# Mutating an antibody Fv against a Bacillota DUF7660 protein

The target is a DUF7660 domain-containing protein from Bacillota. The site considered here is a mostly helical surface near its N-terminus, and the binder is an antibody Fv.

Target sequence: MDWYEIIENVSNKQQFLDFVNLLSADFKKNRDEWENKSIDEFLLGIEGWVESMEGFFENSGLETPQNIDWNFLSMMLYVGKIYE

Starting Fv: VH: QVQLVQSGAEVKKPGASVKVSCKAFGYTFTLYDIHWVRQAPGQGLEWVGWIDPKSGETNYAQKFQGRVTMTRDTSISTAYMELSRLRSDDTAVYYCARDEQVVDALDIWGQGTMVTVSS VL: DIQMTQSPSSVSASVGDRVTIACRASESIDDDLNWYQQRPGKAPQLLIYAADLLHSGVPSRFSGSGSGTDFTLTINSLQPEDFATYYCQQGEDTPYTFGGGTKLEIK

This is the structural model for those sequences.
């Protein structure tokens, strides 16, 4: 499962809904692989990533998004899984 | 709603070919593999193969290798299965089903297409 | 190919009964075991995946257990709509083989 490839291809509502469904199933099946296993930890992960996300985009040679789109929302949810 | 809708029943003679279609609704077609599973009358389920709609990559059960071809048209969210050199023991209902890749299970099934092979 | 053996091939039971169906793989499939329900004249429907996880919308009277080679599906307090044929399937290696099915009939 290449999550970044899936996220890269999320550009509309239906693709976002499919992504959220996959991420929800992932929590149910692969809970042990999640860094953040509670709602509190998940939300703090998102907060931490958004606070410092300029570094993530800079390291990838990208501008920090000025507008929130479906792709950004998908990334934000994914980092809730992985960001400590 | 998420659904797979298959083409109608077919009656074929031995030696002919059949092509069954499977149109996806309500989800991102290229995100999930499409599997084909058949069921002869009164019998169990038999896996035929899968196609990755994004790449077009396929994997067929050895029993069908050389006789089955799976394709797709991403512009109309449709998968196809063609079975050639039909024989009477190919008479079955053919299902398409979506593989939820995180779950690794067939979570959405088409209604099935009856293919009857008789002389 | 991984062979999947289901037992029993059929079972008669009454509404309210508890039923257990077994599925055995010819080699370890870890927890890559799915269960499907097929009502007469209908397509199969996913019940359980990863041996013990209920698919969305499946009643809690269904449960799965096992790992490796030996798996069970349990139906507690049978309802009229549960009289159907049940199939296990391994998702470990192609071809993704099914068990032979277990027909659950009303007694």
């Amino acid at each position: 499962m290449d999550w970044y490839e899936i996220i890269e291809n999320v550009s509309n509502k239906q693709q976002f809904l499919d992504f959220v469904n996959l991420l929800s199933a992932d929590f149910k099946k692969n809970r042990d692989e999640w860094e953040n296993k509670s709602i509190d930890e998940f939300l703090l992960g998102i907060e931490g990533w958004v606070e410092s996300m300029e570094g993530f985009f800079e390291n990838s040679g990208l501008e920090t998004p000025q507008n929130i789109d479906w792709n950004f929302l998908s990334m934000m949810l994914y980092v809730g899984k992985i960001y400590e | 709603q998420v659904q797979l809708v298959q083409s109608g029943a077919e009656v074929k003679k031995p030696g002919a070919s059949v092509k069954v279609s499977c149109k996806a609704f309500g989800y991102t077609f290229t995100l999930y593999d499409i599997h084909w599973v058949r069921q002869a009358p009164g019998q169990g389920l038999e896996w035929v193969g899968w196609i990755d709609p994004k790449s077009g990559e396929t994997n067929y059960a050895q029993k069908f290798q050389g006789r089955v071809t799976m394709t797709r048209d991403t512009s109309i969210s449709t998968a196809y299965m063609e079975l050639s050199r039909l024989r009477s023991d190919d008479t079955a209902v053919y299902y398409c089903a979506r593989d939820e890749q995180v779950v690794d299970a067939l979570d959405i099934w088409g209604q099935g297409t009856m293919v009857t092979v008789s002389s | 190919d991984i062979q999947m053996t289901q037992s029993p091939s059929s079972v008669s039971a009454s509404v309210g009964d508890r039923v257990t169906i077994a599925c055995r793989a010819s080699e370890s499939i870890d927890d890559d075991l799915n269960w499907y329900q097929q009502r007469p004249g209908k397509a199969p429907q996913l019940l359980i995946y990863a041996a013990d996880l209920l698919h969305s919308g499946v009643p809690s009277r269904f449960s799965g257990s096992g790992s490796g080679t030996d798996f069970t599906l349990t139906i507690n307090s049978l309802q009229p709509e549960d009289f159907a044929t049940y199939y296990c399937q391994q998702g470990e290696d192609t071809p993704y083989t099914f068990g032979g099915g277990t027909k659950l009939e009303i007694k």

All structures and outcomes here are computed predictions, with no experimental check. Residues are numbered sequentially along each chain, not by an antibody scheme.

The site mixes hydrophobic residues (Met1, Trp3, Ile6, Leu22, Ala25) with charged ones (Glu5, Asp18, Asp26, Lys28, Lys29). In the starting model, CDR-H1 lies around target Asp18, CDR-H2 reaches Glu5, CDR-H3 spans the hydrophobic patch and Lys29, and CDR-L2 meets Lys28 and Lys29. Each mutant is made from the best design so far, the incumbent, and compared with it.

## Heavy-chain Leu31Ser + Val102Ala

Heavy-chain Leu31Ser + Val102Ala is strongly disfavored by the calculation. In the incumbent, Leu31 of CDR-H1 rests against target Ile6, Asp18 and Leu22. Val102 of CDR-H3 nestles among target Met1, Trp3, Leu22, Ala25 and Asp26, while its backbone hydrogen-bonds to Lys29.

The mutant cannot be placed reliably on the target. Both mutations remove nonpolar surface, which plausibly leaves the patch poorly covered, but their effects cannot be separated. Neither is kept.

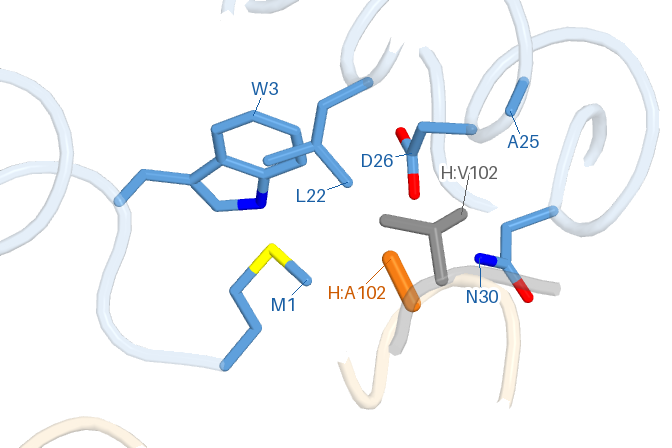
Heavy-chain Val102Ala, with the old side chain in gray, the new in orange, and target Met1, Trp3, Leu22, Ala25 and Asp26 in blue. Throughout, dashed lines are the polar contacts of just the one model drawn; the text goes by what most predictions agree on, which may be fewer bonds.

## Heavy-chain Thr28Leu + Glu100Phe

With heavy-chain Thr28Leu + Glu100Phe, predicted affinity falls. Thr28 of CDR-H1 hydrogen-bonds to target Asp18 through both backbone and side chain, whereas Glu100 of CDR-H3 only grazes target Asn21, Leu22 and Ala25. Leucine has no hydroxyl to offer a carboxylate, and phenylalanine may be too bulky. The mutant's pose is too uncertain to confirm either idea, and the starting design stays.

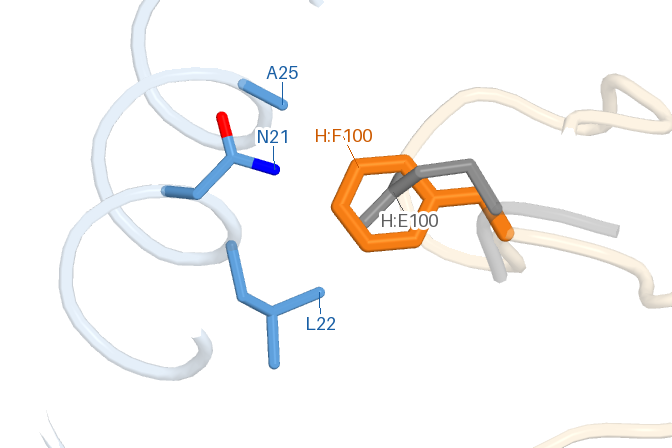
Heavy-chain Glu100Phe beside target Asn21, Leu22 and Ala25.

## Heavy-chain Tyr27Ala + light-chain Leu53Ser

Heavy-chain Tyr27Ala + light-chain Leu53Ser is expected to hurt badly and is dropped. Tyr27 of CDR-H1 merely brushes target Gln14 and Asp18, and Leu53 of CDR-L2 lies against target Lys29. No dependable pose emerges for the mutant. A lysine's hydrocarbon stem probably suits leucine better than serine, and alanine may leave CDR-H1 short of internal support.

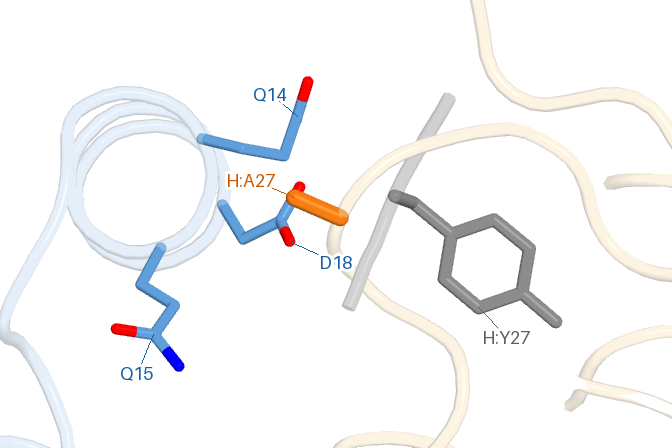
Heavy-chain Tyr27Ala, overlaid on the incumbent's pose, with target Gln14, Gln15 and Asp18.

## Heavy-chain Val102Asn

Heavy-chain Val102Asn is computed to be highly unfavorable. Valine sits in the patch around target Trp3 and Leu22, but the asparagine mutant has no well-defined placement. Since this mutation comes alone, the loss belongs to it. The residues are similar in size, which suggests that the trouble is burying a polar amide among largely nonpolar neighbors. Valine stays.

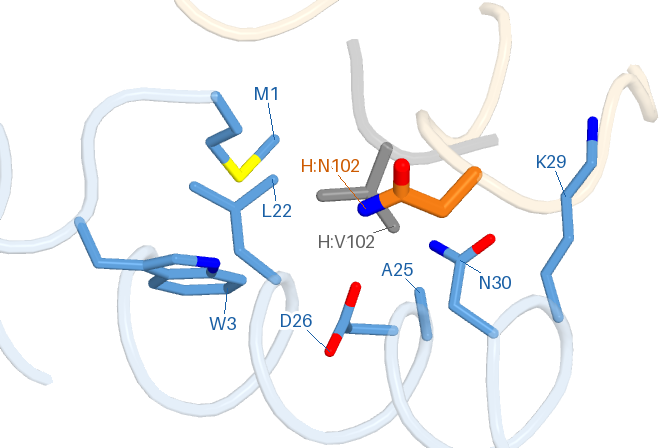
Heavy-chain Val102Asn among target Met1, Trp3, Leu22, Ala25, Asp26 and Lys29.

## Heavy-chain Thr28Ala + light-chain Tyr49Asp

For heavy-chain Thr28Ala + light-chain Tyr49Asp, predicted affinity falls steeply. Alanine lacks the hydroxyl that bonds to target Asp18. Light-chain Tyr49, a framework residue, lightly touches target Lys28 and Lys29. An aspartate near lysines may look attractive, but it also removes a ring that could support the neighboring loops. With no trustworthy pose, either mutation could be responsible, and both are discarded.

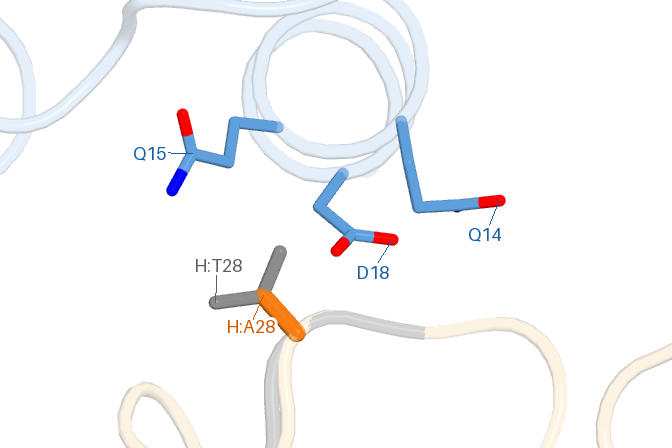
Heavy-chain Thr28Ala, overlaid on the incumbent's pose, with target Gln14, Gln15 and Asp18.

## Heavy-chain Gln101Pro

Heavy-chain Gln101Pro is strongly favored by the calculation. The CDR-H3 glutamine scarcely reaches target Met1, whereas proline packs against both Met1 and Leu22. Heavy-chain Glu100 also settles onto target Leu22, while heavy-chain Tyr32 gives up that contact.

Proline offers a compact nonpolar ring and restricts the backbone. It may therefore both cover the patch and hold the loop in a suitable shape. This mutant becomes the incumbent.

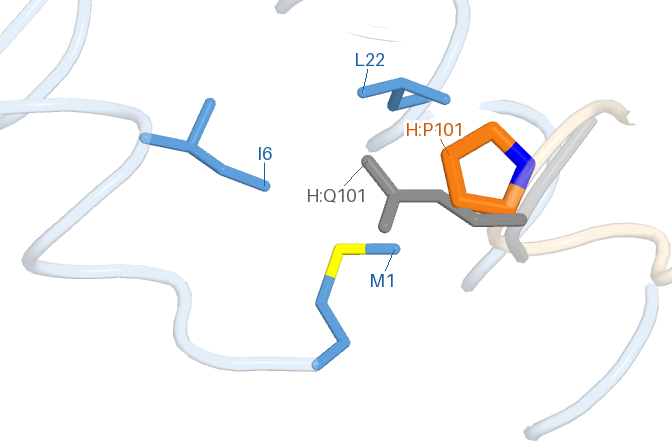
Heavy-chain Gln101Pro with target Met1, Ile6 and Leu22.

## Heavy-chain Glu100Ile + light-chain Tyr49Phe

Heavy-chain Glu100Ile + light-chain Tyr49Phe lowers predicted affinity sharply. Isoleucine only skims target Leu22 and Ala25, where glutamate packs against Leu22. Phenylalanine keeps tyrosine's faint contact with target Lys28 but not Lys29.

The effects spread. Heavy-chain Val102 and light-chain Leu54 lose their backbone hydrogen bonds to target Lys29 and Lys28, respectively, and light-chain Leu53 stops packing against Lys29. Heavy-chain Tyr32 returns to target Leu22 and light-chain Asp32 gains a salt bridge to Lys29, apparently without compensating. Added hydrophobicity need not improve packing, and the incumbent stands.

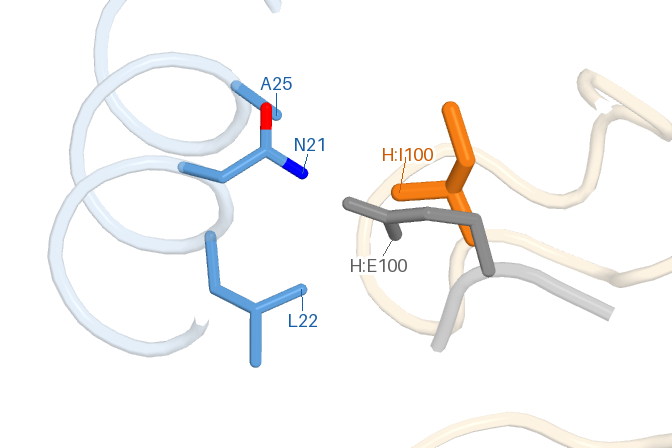
Heavy-chain Glu100Ile beside target Asn21, Leu22 and Ala25.

## Heavy-chain Tyr27Leu + Asp104Glu

With heavy-chain Tyr27Leu + Asp104Glu, predicted affinity rises. Leucine brushes target Gln14 and Asp18 as tyrosine does, and glutamate preserves the CDR-H3 salt bridge to target Lys29. Nearby, heavy-chain Tyr32 now packs against and hydrogen-bonds to target Asp18, while heavy-chain Leu31 leaves Leu22.

A small resettling of CDR-H1 could explain the gain, as could glutamate's longer reach, so neither mutation takes sole credit. Both join Pro101 in the new incumbent.

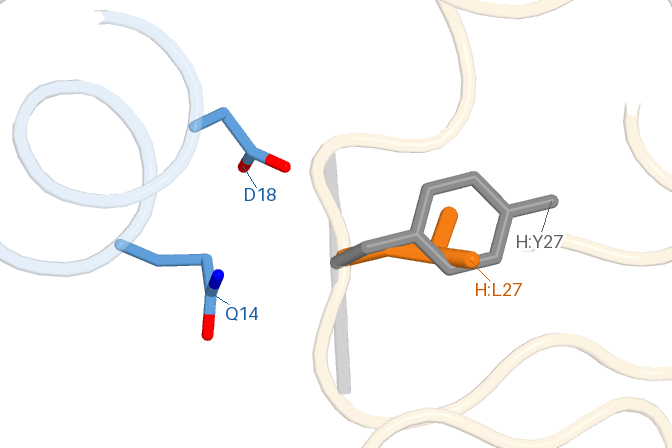
Heavy-chain Tyr27Leu near target Gln14 and Asp18.

## Heavy-chain Val102Ile

Heavy-chain Val102Ile leaves predicted affinity essentially unchanged. Isoleucine retains valine's packing with target Trp3, Leu22, Ala25 and Asp26 and the backbone bond to Lys29, and it also reaches Met1. The patch seems to accommodate a slightly larger branched hydrophobe without rewarding it. The incumbent keeps valine.

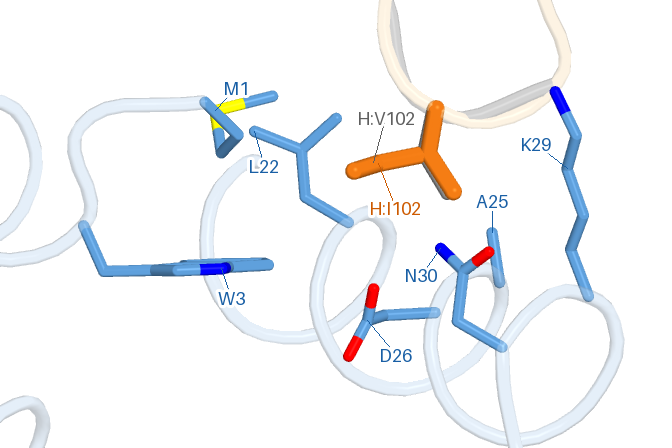
Heavy-chain Val102Ile among target Met1, Trp3, Leu22, Ala25, Asp26 and Lys29.

## Heavy-chain Leu27His + Tyr32Asn

Heavy-chain Leu27His + Tyr32Asn is computed to be very unfavorable. The Fv adopts a different pose, in which neither new residue holds a lasting contact with the target. Asparagine is probably too short to reproduce tyrosine's packing and hydrogen bond at target Asp18. Histidine replaces a leucine with only marginal contacts, so any harm from it may come through loop shape. Neither is retained.

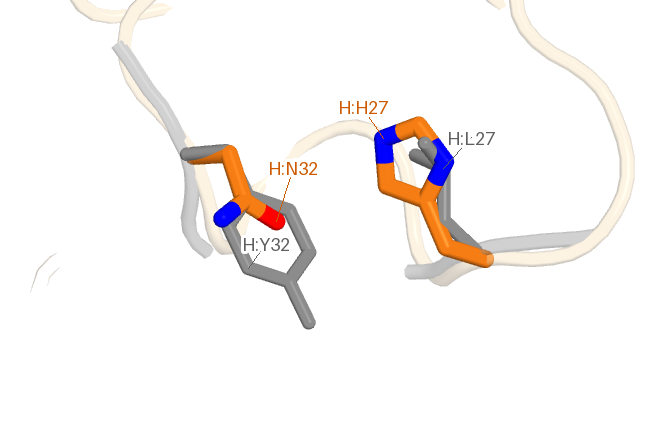
Heavy-chain Leu27His + Tyr32Asn, with the incumbent overlaid on the mutant's pose and no target residue near enough to draw.

## Heavy-chain Glu104Phe

Heavy-chain Glu104Phe is expected to hurt greatly. The salt bridge to target Lys29 gives way to a glancing contact, and heavy-chain Pro101 loses its packing with Met1. Heavy-chain Leu31 regains target Leu22 and heavy-chain Glu100 hydrogen-bonds to Asn21, but these gains seem insufficient. Both aspartate and glutamate form the bridge, so negative charge is the likely requirement here. Glu104 stays.

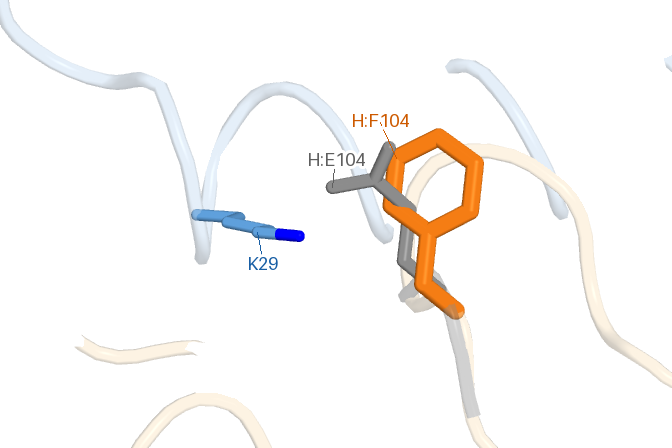
Heavy-chain Glu104Phe next to target Lys29.

## Heavy-chain Leu31Asp + Val102Ile

Heavy-chain Leu31Asp + Val102Ile is heavily disfavored by the calculation and is set aside. Leu31 packs against target Asp18, but aspartate finds no stable partner. The Fv docks differently, with Ile102 now against target Ile6, Asn9, Val10, Gln15 and Asp18.

Val102Ile alone is neutral in this same incumbent, which points to Leu31Asp. Repulsion from target Asp18, along with lost nonpolar packing, is a plausible cause.

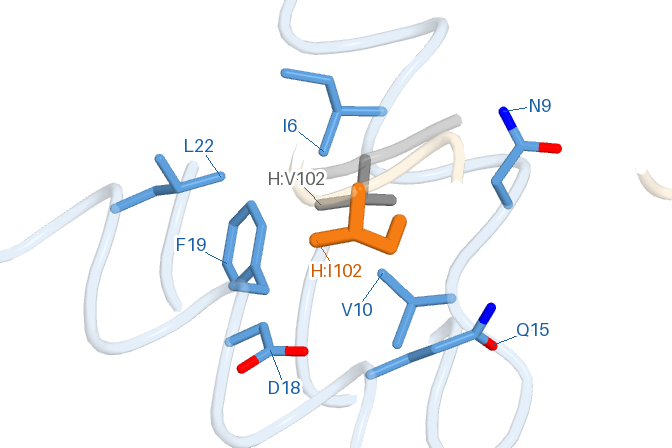
Heavy-chain Val102Ile, with the incumbent overlaid on the mutant's pose, near target Ile6, Asn9, Val10, Gln15 and Asp18.

## Heavy-chain Val102Lys + light-chain Leu53Trp

Under heavy-chain Val102Lys + light-chain Leu53Trp, predicted affinity falls a long way. The mutant's placement is uncertain, so only the old contacts guide the explanation. Lysine would bring a charge into valine's seat by target Trp3 and Leu22, and tryptophan might crowd target Lys29. The first idea agrees with the asparagine result, although this pair cannot isolate it. The incumbent is unchanged.

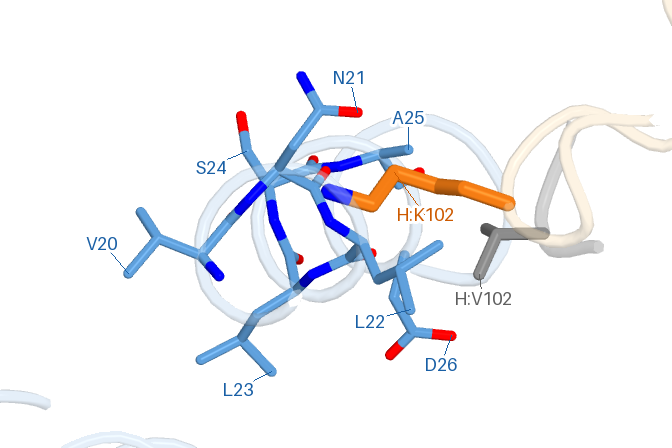
Heavy-chain Val102Lys, overlaid on the incumbent's pose, with target Val20 through Asp26.

## Heavy-chain Thr28Lys + light-chain Leu54Tyr

Heavy-chain Thr28Lys + light-chain Leu54Tyr is computed to be strongly unfavorable. Threonine packs against target Gln15 and hydrogen-bonds to Asp18, whereas lysine lies against Asn9 in a shifted pose. Light-chain Leu54 bonds to target Lys28 through its backbone, but tyrosine makes no consistent contact.

Other CDR-H1 contacts change too: heavy-chain Gly26 and Tyr32 lose their hydrogen bonds to target Gln14 and Asp18, and heavy-chain Leu31 moves from Asp18 to Glu5. This suggests that threonine helps position the loop, though the light-chain mutation may contribute. Both are dropped.

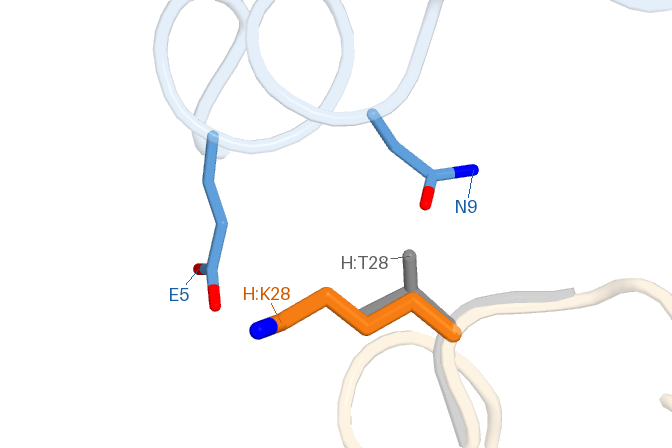
Heavy-chain Thr28Lys, with the incumbent overlaid on the mutant's pose, near target Glu5 and Asn9.

## Heavy-chain Lys54His + light-chain Leu53Val

Heavy-chain Lys54His + light-chain Leu53Val is expected to hurt. Lys54 of CDR-H2 forms a salt bridge with target Glu5, which the shorter, mostly neutral histidine does not maintain. Valine packs against target Lys28 instead of Lys29, and light-chain Ala50 takes up Lys29. Heavy-chain Thr28 also loses its packing with target Gln15. The missing bridge is a reasonable explanation, but the repacking may matter too. The incumbent holds.

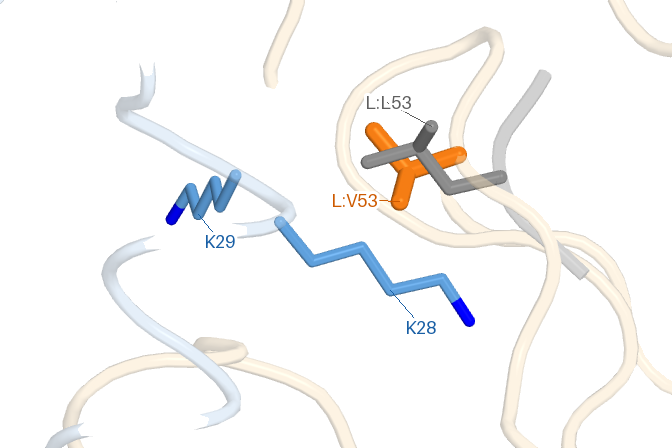
Light-chain Leu53Val beside target Lys28 and Lys29.

## Heavy-chain Tyr27Leu + Gln101Pro + Asp104Glu

The best design overall carries heavy-chain Tyr27Leu + Gln101Pro + Asp104Glu and the original light chain. The calculation strongly favors it over the start, although confidence in its predicted interface is only moderate.

Final Fv: VH: QVQLVQSGAEVKKPGASVKVSCKAFGLTFTLYDIHWVRQAPGQGLEWVGWIDPKSGETNYAQKFQGRVTMTRDTSISTAYMELSRLRSDDTAVYYCARDEPVVEALDIWGQGTMVTVSS VL: DIQMTQSPSSVSASVGDRVTIACRASESIDDDLNWYQQRPGKAPQLLIYAADLLHSGVPSRFSGSGSGTDFTLTINSLQPEDFATYYCQQGEDTPYTFGGGTKLEIK

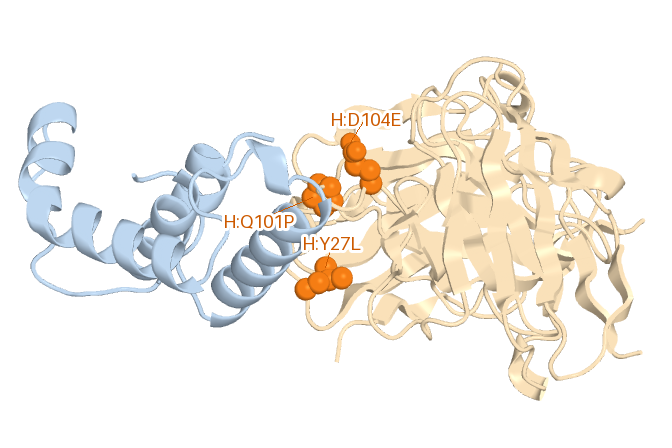
The final complex, with the target pale blue, the Fv pale orange, and heavy-chain Leu27, Pro101 and Glu104 as orange spheres.

## What this target wants from a binder

The predictions favor compact nonpolar CDR-H3 residues over target Met1, Trp3, Leu22 and Ala25: proline at heavy-chain 101, and valine or isoleucine at 102. They also favor an acid at heavy-chain 104 to pair with target Lys29. These preferences are the best supported, because single mutations test them.

Paired mutations give more tentative guidance. Around target Asp18, the favored heavy chain has hydrogen-bond donors in Thr28 and Tyr32, nonpolar packing from Leu31, and leucine at 27. Heavy-chain Lys54 supplies a positive charge for target Glu5, and light-chain Leu53 a medium-sized hydrophobe for Lys29. Backbone hydrogen bonds from heavy-chain Gly26, Val102 and Val103 and light-chain Leu54 complete the modelled interface, so loop shape probably matters as well.

The predictions argue against polar or charged residues at heavy-chain 102, an acid facing target Asp18, shrinking the nonpolar contacts, and trading salt bridges or hydrogen bonds for hydrophobic bulk. Even peripheral positions deserve care: every pair that alters heavy-chain Glu100 or light-chain Tyr49 is disfavored by the calculation.